# Refining a nanobody against PilT

The target is a protein from Actinomycetota annotated as twitching motility protein PilT. Its binding site is largely helical, with hydrophobic side chains set among charged ones. Every verdict on binding comes from a predicted interface, so structures and outcomes alike are computed, not measured.

Target sequence: MTYLLDTHALVWALTAPEKLSARAREVITDLGNELAVSAASAWELSTKVRLGKWPEADLLLDGFAAHVRRLRAAPLAISIDDSLAAGRLAWVHRDPFDRMLVAQAASRGITIITMDRAIADYAVSTLW

Starting nanobody: DVQLVESGGGVVQPGGSLRLSCVASGYTVGSLVVGWYRQAPGKEREKVAHILGKGMTFYADSAKGRFTISRDESKNTVYLQMNSLRPEDTAAYYCRAINIAEGKDYWGQGTLVTVSS

A model of the two together, with the target as the first chain:
């Protein structure tokens, strides 16, 4: 099956796998599963580092694409259609990065690996 | 509680090699993101390399092909093997360890590397 990592799940998979739930860790390490990482996560991470909201993650910005490949995750680009879908979501949640992840996952019928309750409560498949 | 102690610096001729060590206490090094940084006199500190908890590595362009970062969990130590050293590698080298999940960021005191003939 194909799974989209949210940004925190990605960071934990790269740096602190013990922070993943046992279920998320099992899915991420199973070679029979396909993993995806959105360009939205790269954008979110670099933004939060610049704003001082997650300064510890600055190290991950260097070599980010190579680290994604070594997780065996496919990079997922943001299309115009993805962007329109994210903006149109009937969802009060304002975080544009979360909206992008949800839009991309919903349009592709894939599950998001996330512990974020706002995402899990919206009509999209999630796992944690 | 985490303490980082760097060692292995010294004076070496151009073309020589040194192996720097960063010994961690108070936490297992395998759970940390570890980077080596350097600062030459009058220059800003710059990243040289990093190693992630799963062993993934990154090298700055100035280090690529000459330096190797590695981890030995049995000794709770991260190494920087520096080969083909040049005078421009002269700097204080610092170990940085990060637990991103807990928001903890630790720096060692540094070890001096001098490359001169």
């Amino acid at each position: 099956m194909t799974y989209l990592l949210d940004t925190h799940a990605l960071v934990w998979a790269l740096t602190a796998p013990e922070k993943l739930s046992a279920r998320a860790r099992e899915v991420i390490t199973d070679l029979g599963n396909e993993l995806a990482v959105s360009a939205a996560s790269a954008w979110e991470l670099s933004t939060k580092v610049r704003l001082g909201k997650w300064p510890e993650a600055d190290l991950l910005l260097d070599g980010f694409a190579a680290h994604v490949r070594r997780l065996r995750a496919a990079p997922l680009a943001i299309s115009i259609d993805d962007s329109l879908a994210a903006g149109r979501l009937a969802w009060v949640h304002r975080d544009p990065f979360d909206r992008m992840l949800v839009a991309q996952a919903a349009s592709r019928g894939i599950t998001i690996i996330t512990m974020d309750r706002a995402i899990a409560d919206y009509a999209v498949s999630t796992l944690w | 509680d985490v303490q980082l102690v760097e060692s292995g610096g010294g004076v070496v001729q151009p073309g020589g090699s040194l192996r720097l060590s960063c010994v961690a206490s108070g936490y297992t090094v395998g759970s940390l993101v570890v980077g080596w940084y350097r600062q030459a006199p009058g220059k800003e500190r710059e990243k040289v390399a990093h190693i992630l908890g799963k062993g993934m590595t990154f090298y700055a362009d100035s280090a690529k092909g000459r330096f190797t970062i590695s981890r030995d969990e049995s000794k709770n130590t991260v190494y920087l093997q520096m080969n083909s050293l040049r005078p421009e590698d002269t700097a204080a080298y610092y170990c940085r360890a990060i637990n991103i999940a807990e928001g903890k960021d630790y720096w060692g005191q540094g070890t001096l590397v001098t490359v001169s003939s």

Numbering is sequential along each chain, with no antibody scheme. Each variant is built on the best design so far, the incumbent, and compared with it. Substitutions are always in the binder.

## 1. I98->F

The binder with I98->F is predicted to fall far short of the incumbent. In CDR3, I98 packs against target E56 and L59, while the variant cannot be placed reliably. A rigid ring may be too bulky here.

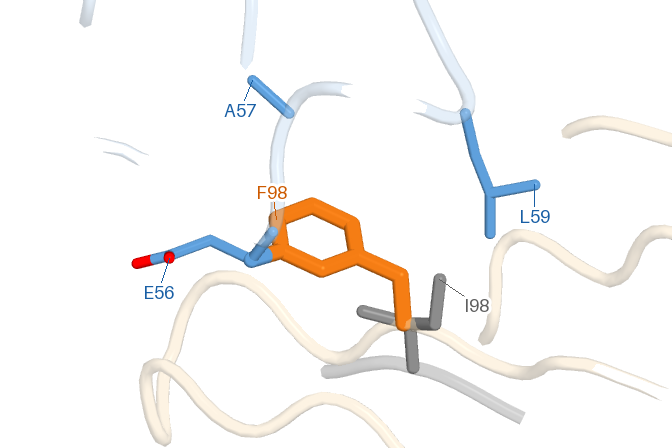
I98->F beside target E56, A57 and L59, with the old side chain gray, the new one orange and target residues blue. Here and below, any dashes link polar atoms that lie close in one sampled model; a bond that most other predictions lack is treated as absent in the text.

## 2. T57->R and F58->N

Relative to the incumbent, the variant with T57->R and F58->N is predicted to bind far worse. In CDR2, the T57 backbone hydrogen-bonds to target R70, and F58 rests on target D62 and G63. The variant's pose is uncertain; either charge repulsion from target R70 or the lost ring could be responsible.

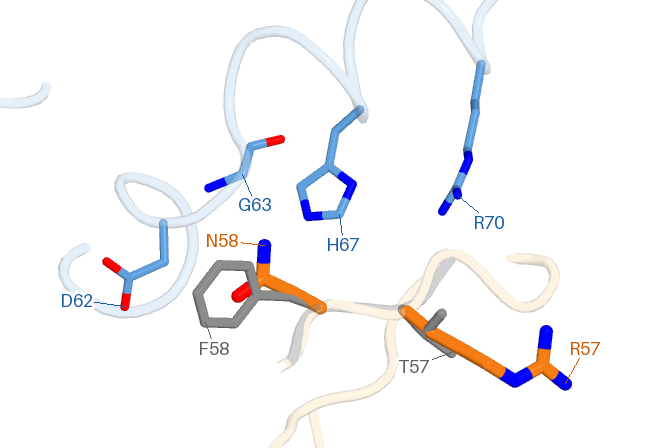
T57->R and F58->N, laid onto the earlier pose, near target D62, G63 and R70.

## 3. F58->L

F58->L makes the predicted interaction much weaker, leaving no dependable pose. Leucine is still hydrophobic, which suggests that covering target D62 and G63 takes a broad, flat ring.

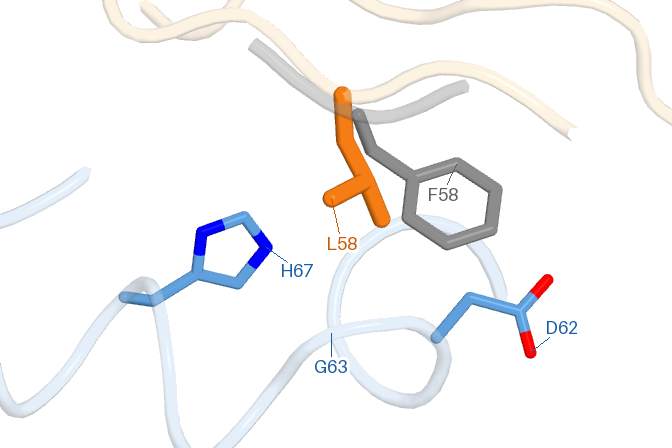
F58->L near target D62, G63 and H67.

## 4. G30->K and K54->N

G30->K and K54->N together make predicted binding stronger, and both are carried forward. In CDR1, G30 has no steady contact and K30 only grazes target T15. In CDR2, K54 packs on target P17, whereas N54 hydrogen-bonds to the backbone of target A13, packs on target L14 and bonds to it backbone to backbone. Short, polar asparagine looks the likelier contributor, though neither substitution is tested alone.

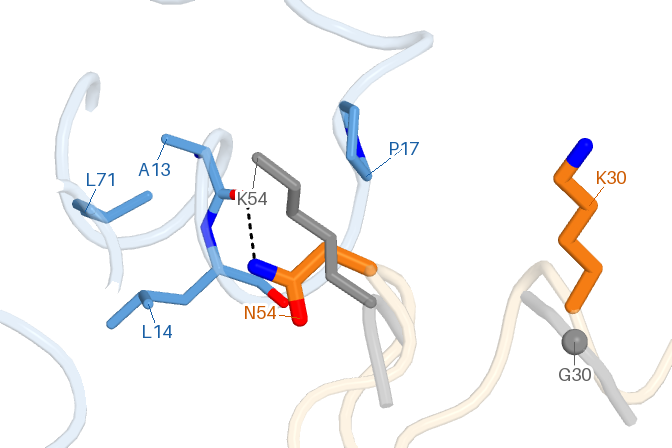
G30->K and K54->N, with target A13, L14 and P17.

## 5. F58->W

The binder with F58->W is expected to outbind the incumbent and replaces it. W58 keeps the packing on target D62 but not on G63. The contacts do not explain the gain, although it fits a preference for broad aromatic side chains.

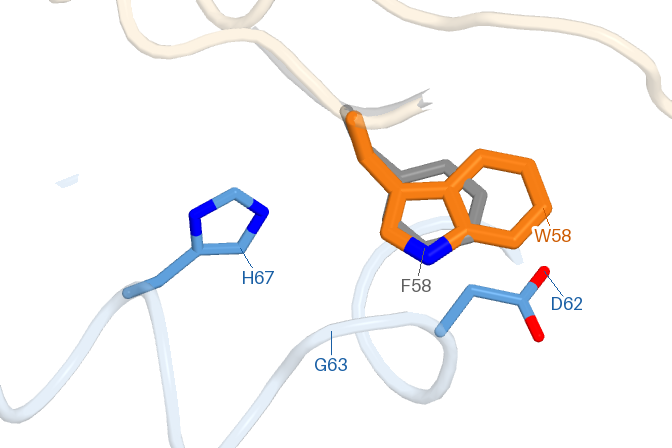
F58->W near target D62, G63 and H67.

## 6. G53->L

Relative to the incumbent, the G53->L variant is expected to bind much worse. G53, in CDR2, lightly touches target L14 and T15. Leucine packs on target T15 and binder W58 reaches target G63, but binder N54 loses its packing and backbone bond with target L14, and binder I100 leaves target W12. Glycine apparently lets the loop lie close.

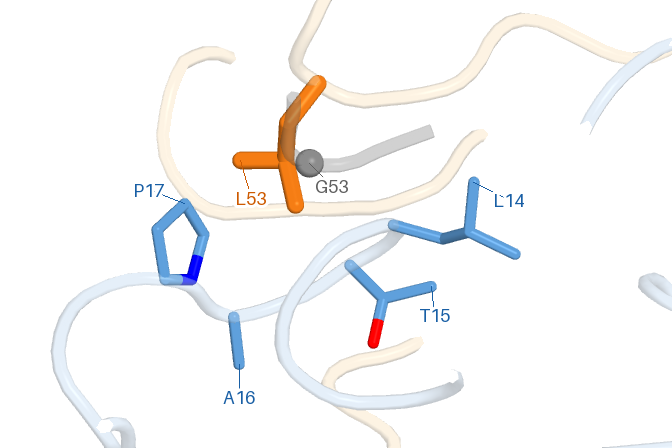
G53->L beside target L14, T15 and P17.

## 7. L52->N and G53->H

L52->N with G53->H makes the modelled interaction far weaker. Binder L52 packs among target L14, L60 and H67, a mostly nonpolar patch poorly suited to asparagine, and histidine again adds bulk at 53. Either could explain why no clear pose emerges.

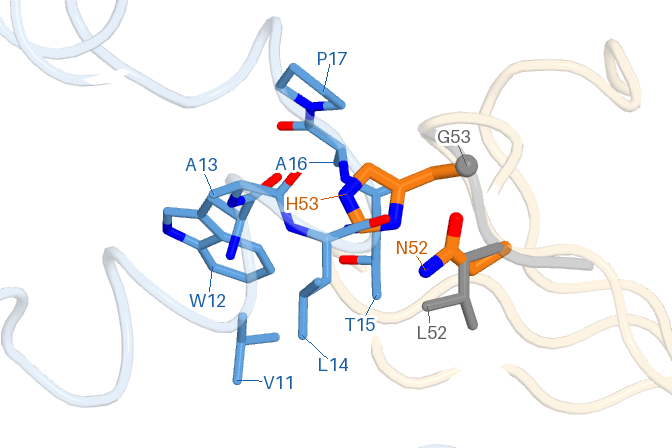
L52->N and G53->H, laid onto the earlier pose, near target L14 and T15.

## 8. H50->Y and G103->D

H50->Y with G103->D makes predicted binding much weaker, and the pose unreliable. H50, in CDR2, packs on target L59 and D62 and hydrogen-bonds to target H67; G103, in CDR3, brushes target E56. Tyrosine may crowd the first site, or aspartate may repel the glutamate.

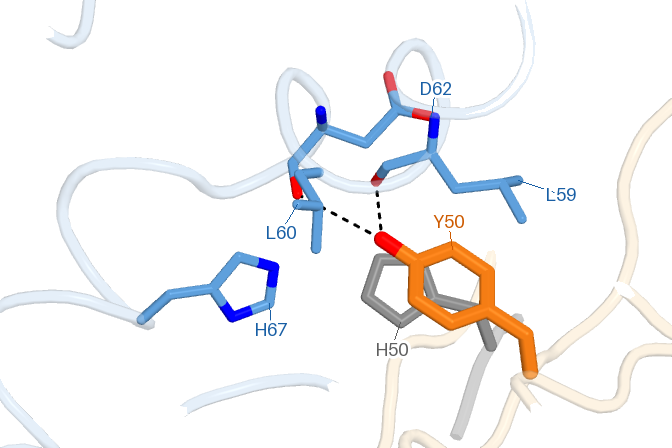
H50->Y among target L59, D62 and H67.

## 9. L52->M and G103->M

The binder with L52->M and G103->M is predicted to underperform the incumbent badly, with no trustworthy pose. Methionine is hydrophobic but may fit target L14, L60 and H67 less snugly than leucine. Its effect cannot be separated from the new bulk near target E56.

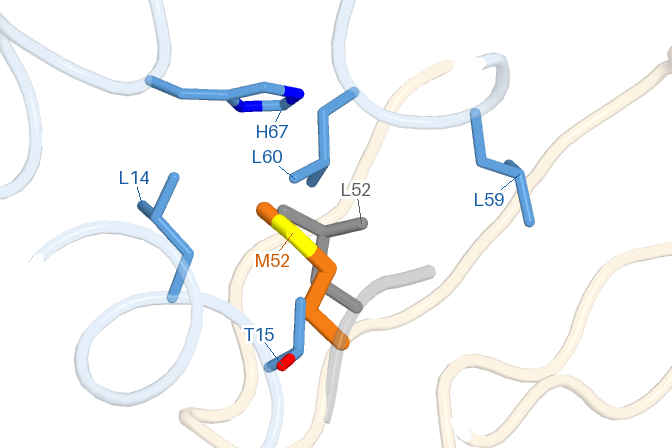
L52->M among target L14, L60 and H67.

## 10. M56->W

Relative to the incumbent, the M56->W variant is predicted to bind worse. Binder M56, in CDR2, packs on target H67, R70 and L71. Tryptophan keeps these and adds target L14, but binder H50 loses its packing on target D62. The larger ring may nudge the loop out of position.

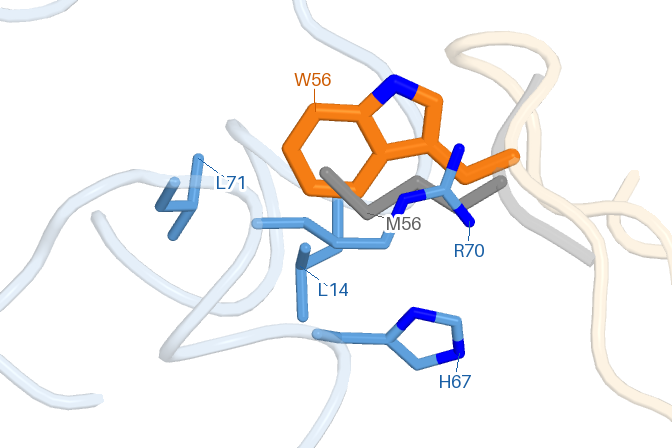
M56->W against target L14, H67, R70 and L71.

## 11. L52->F and M56->D

L52->F with M56->D makes the computed interaction far weaker, and the complex is poorly defined. Phenylalanine may overfill the space by target L14 and L60, while aspartate gives up methionine's nonpolar reach toward target L71.

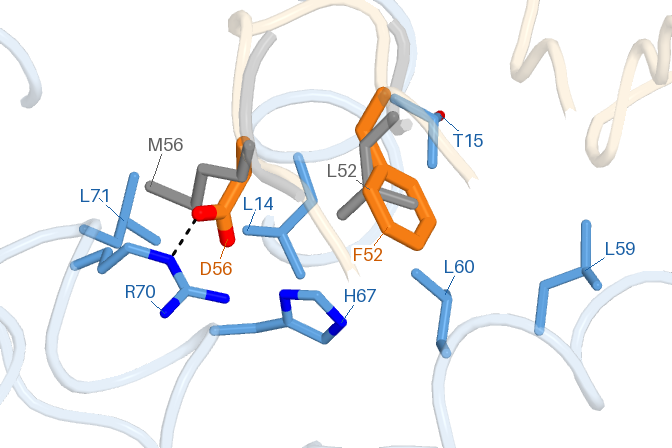
L52->F and M56->D near target L14, L60, H67 and L71.

## 12. L52->I and I98->F

L52->I with I98->F makes predicted binding much weaker, again without a credible pose. I98->F alone did likewise earlier, so this says little about how isoleucine fits against target L14, L60 and H67.

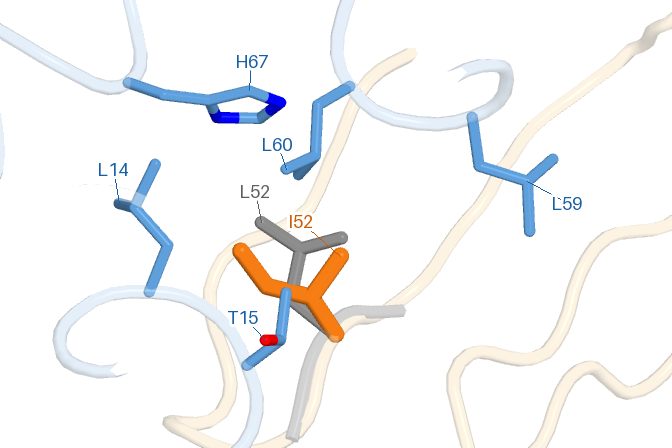
L52->I among target L14, L60 and H67.

## 13. M56->P and W58->Q

The binder with M56->P and W58->Q is expected to trail the incumbent by far, and its placement is uncertain. Proline constrains the backbone and removes the long side chain lying on target H67, R70 and L71; glutamine removes the ring over target D62. Either may matter.

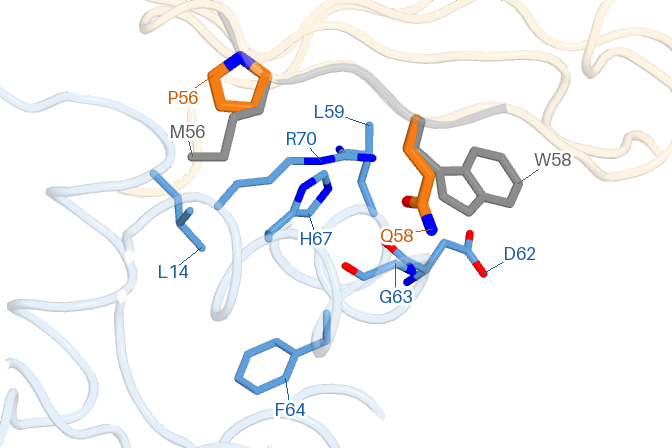
M56->P and W58->Q, laid onto the earlier pose, near target D62, H67 and R70.

## 14. A101->M and G103->K

Relative to the incumbent, the variant with A101->M and G103->K is predicted to bind better, and both substitutions are kept. In CDR3, A101 touches target W12 and K19, whereas M101 packs into target H8, V11, W12 and W54. K103 goes beyond glycine's glancing contact, hydrogen-bonding to the backbone of target K53 and packing on target W54 and E56.

Binder I100 trades target W12 and T15 for A57 and a backbone bond to target W54, while binder N54 gains target P17. Filling an aromatic-lined patch and placing a positive charge near a glutamate could both help.

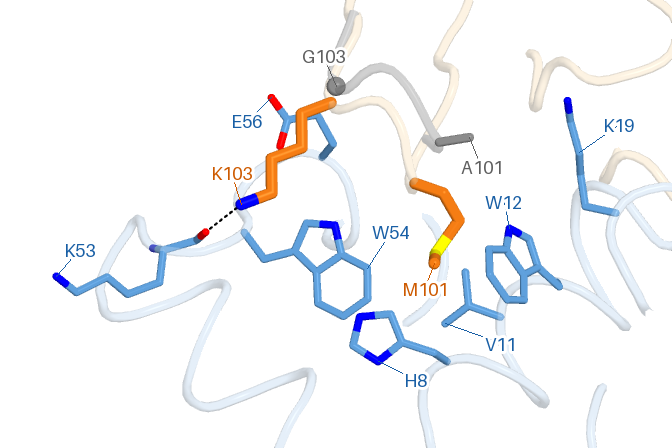
A101->M and G103->K, with target H8, V11, W12, K53, W54 and E56.

## 15. I100->V

I100->V makes the predicted interaction neither stronger nor weaker, so I100 stays. Both residues pack on target V11, W54, E56 and A57 and make the backbone bond to target W54. Valine swaps target L60 for T15, apparently an even trade.

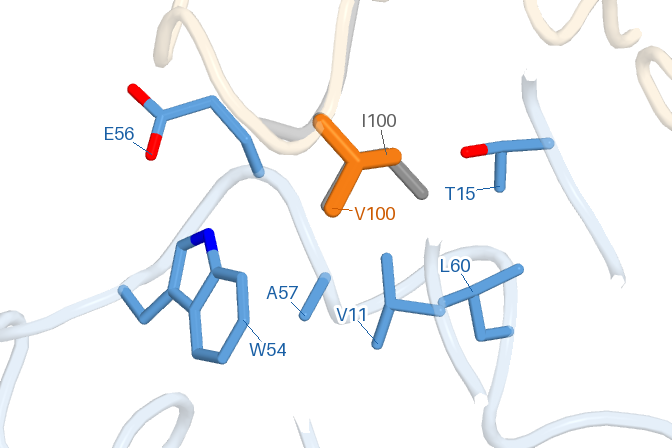
I100->V among target V11, T15, W54 and L60.

## 16. I98->A and N99->I

I98->A with N99->I makes predicted binding stronger, giving a new incumbent. A98 only skims target E56 and L59, where isoleucine packed, and neither residue at 99 makes steady contact. Binder Y37 and R96 now pack on target L59, and binder H50 exchanges packing on it for a hydrogen bond to its backbone. Binder I100 loses target L60, and binder K103 loses target E56. Less bulk at 98 may let the surfaces resettle, but position 99 could also contribute.

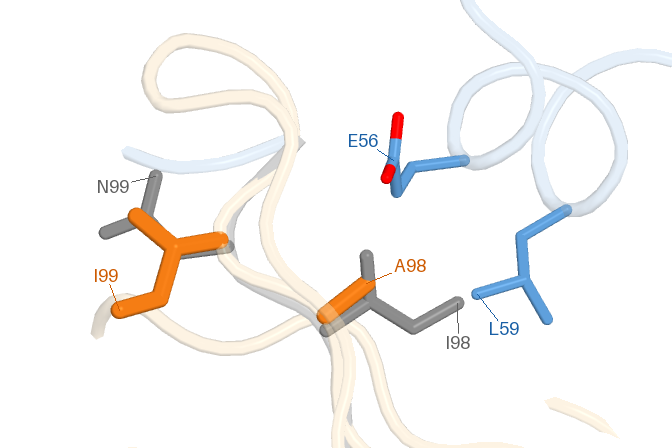
I98->A and N99->I, with target E56 and L59.

## 17. W58->N and R96->S

The binder with W58->N and R96->S is predicted to underperform the incumbent severely, with no settled pose. Serine cannot reproduce the salt bridge from R96, in CDR3, to target D58, and is probably too short to pack on target L59. Asparagine also removes the ring over target D62, so the two effects are confounded.

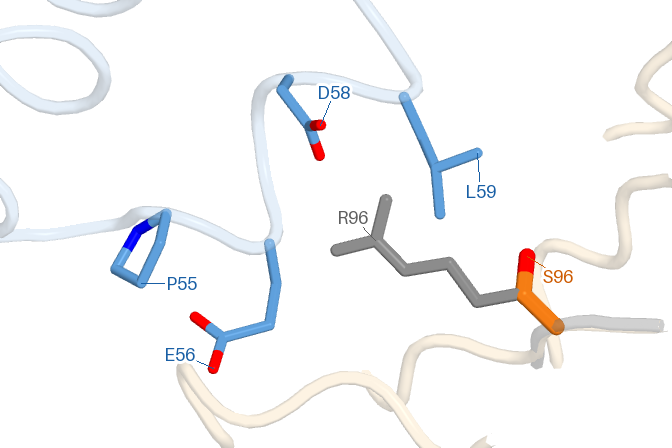
R96->S, laid onto the earlier pose, near target D58 and L59.

## The final design

The best design is variant 16, carrying G30->K, K54->N, F58->W, I98->A, N99->I, A101->M and G103->K. Its interface is confidently modelled, and it is predicted to bind far better than the start.

Final sequence: DVQLVESGGGVVQPGGSLRLSCVASGYTVKSLVVGWYRQAPGKEREKVAHILGNGMTWYADSAKGRFTISRDESKNTVYLQMNSLRPEDTAAYYCRAAIIMEKKDYWGQGTLVTVSS

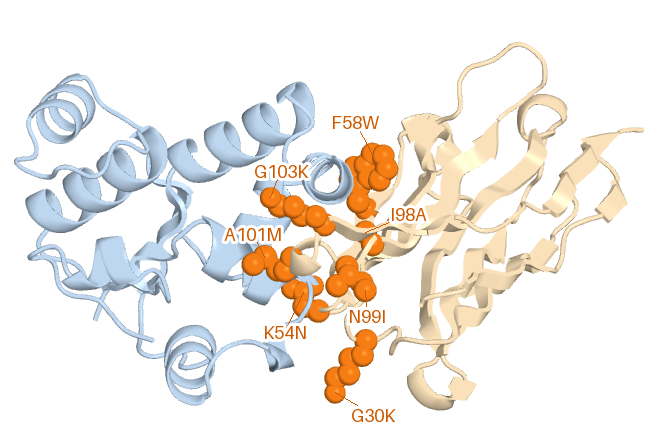
The final complex, with the target pale blue, the binder pale orange and the changed side chains as orange spheres.

## What this target wants

In CDR2, the predictions favor a large aromatic at 58 over target D62, flexible methionine at 56, and glycine at 53 beside an asparagine at 54 that bonds to the target backbone. H50 and L52 both contact target H67 and are worth keeping, though they were only changed in pairs.

In CDR3, they favor isoleucine or valine at 100 and, as a pair, methionine at 101 and lysine at 103 around target W54. Alanine at 98 is favored alongside isoleucine at 99. The modelled interface also retains salt bridges from binder K47 to target D62 and from binder R96 to target D58, with binder V33 and Y37 packing on target L59.

The clearest things to avoid, on these predictions, are added bulk at 53, 56 or 98 and loss of the ring at 58.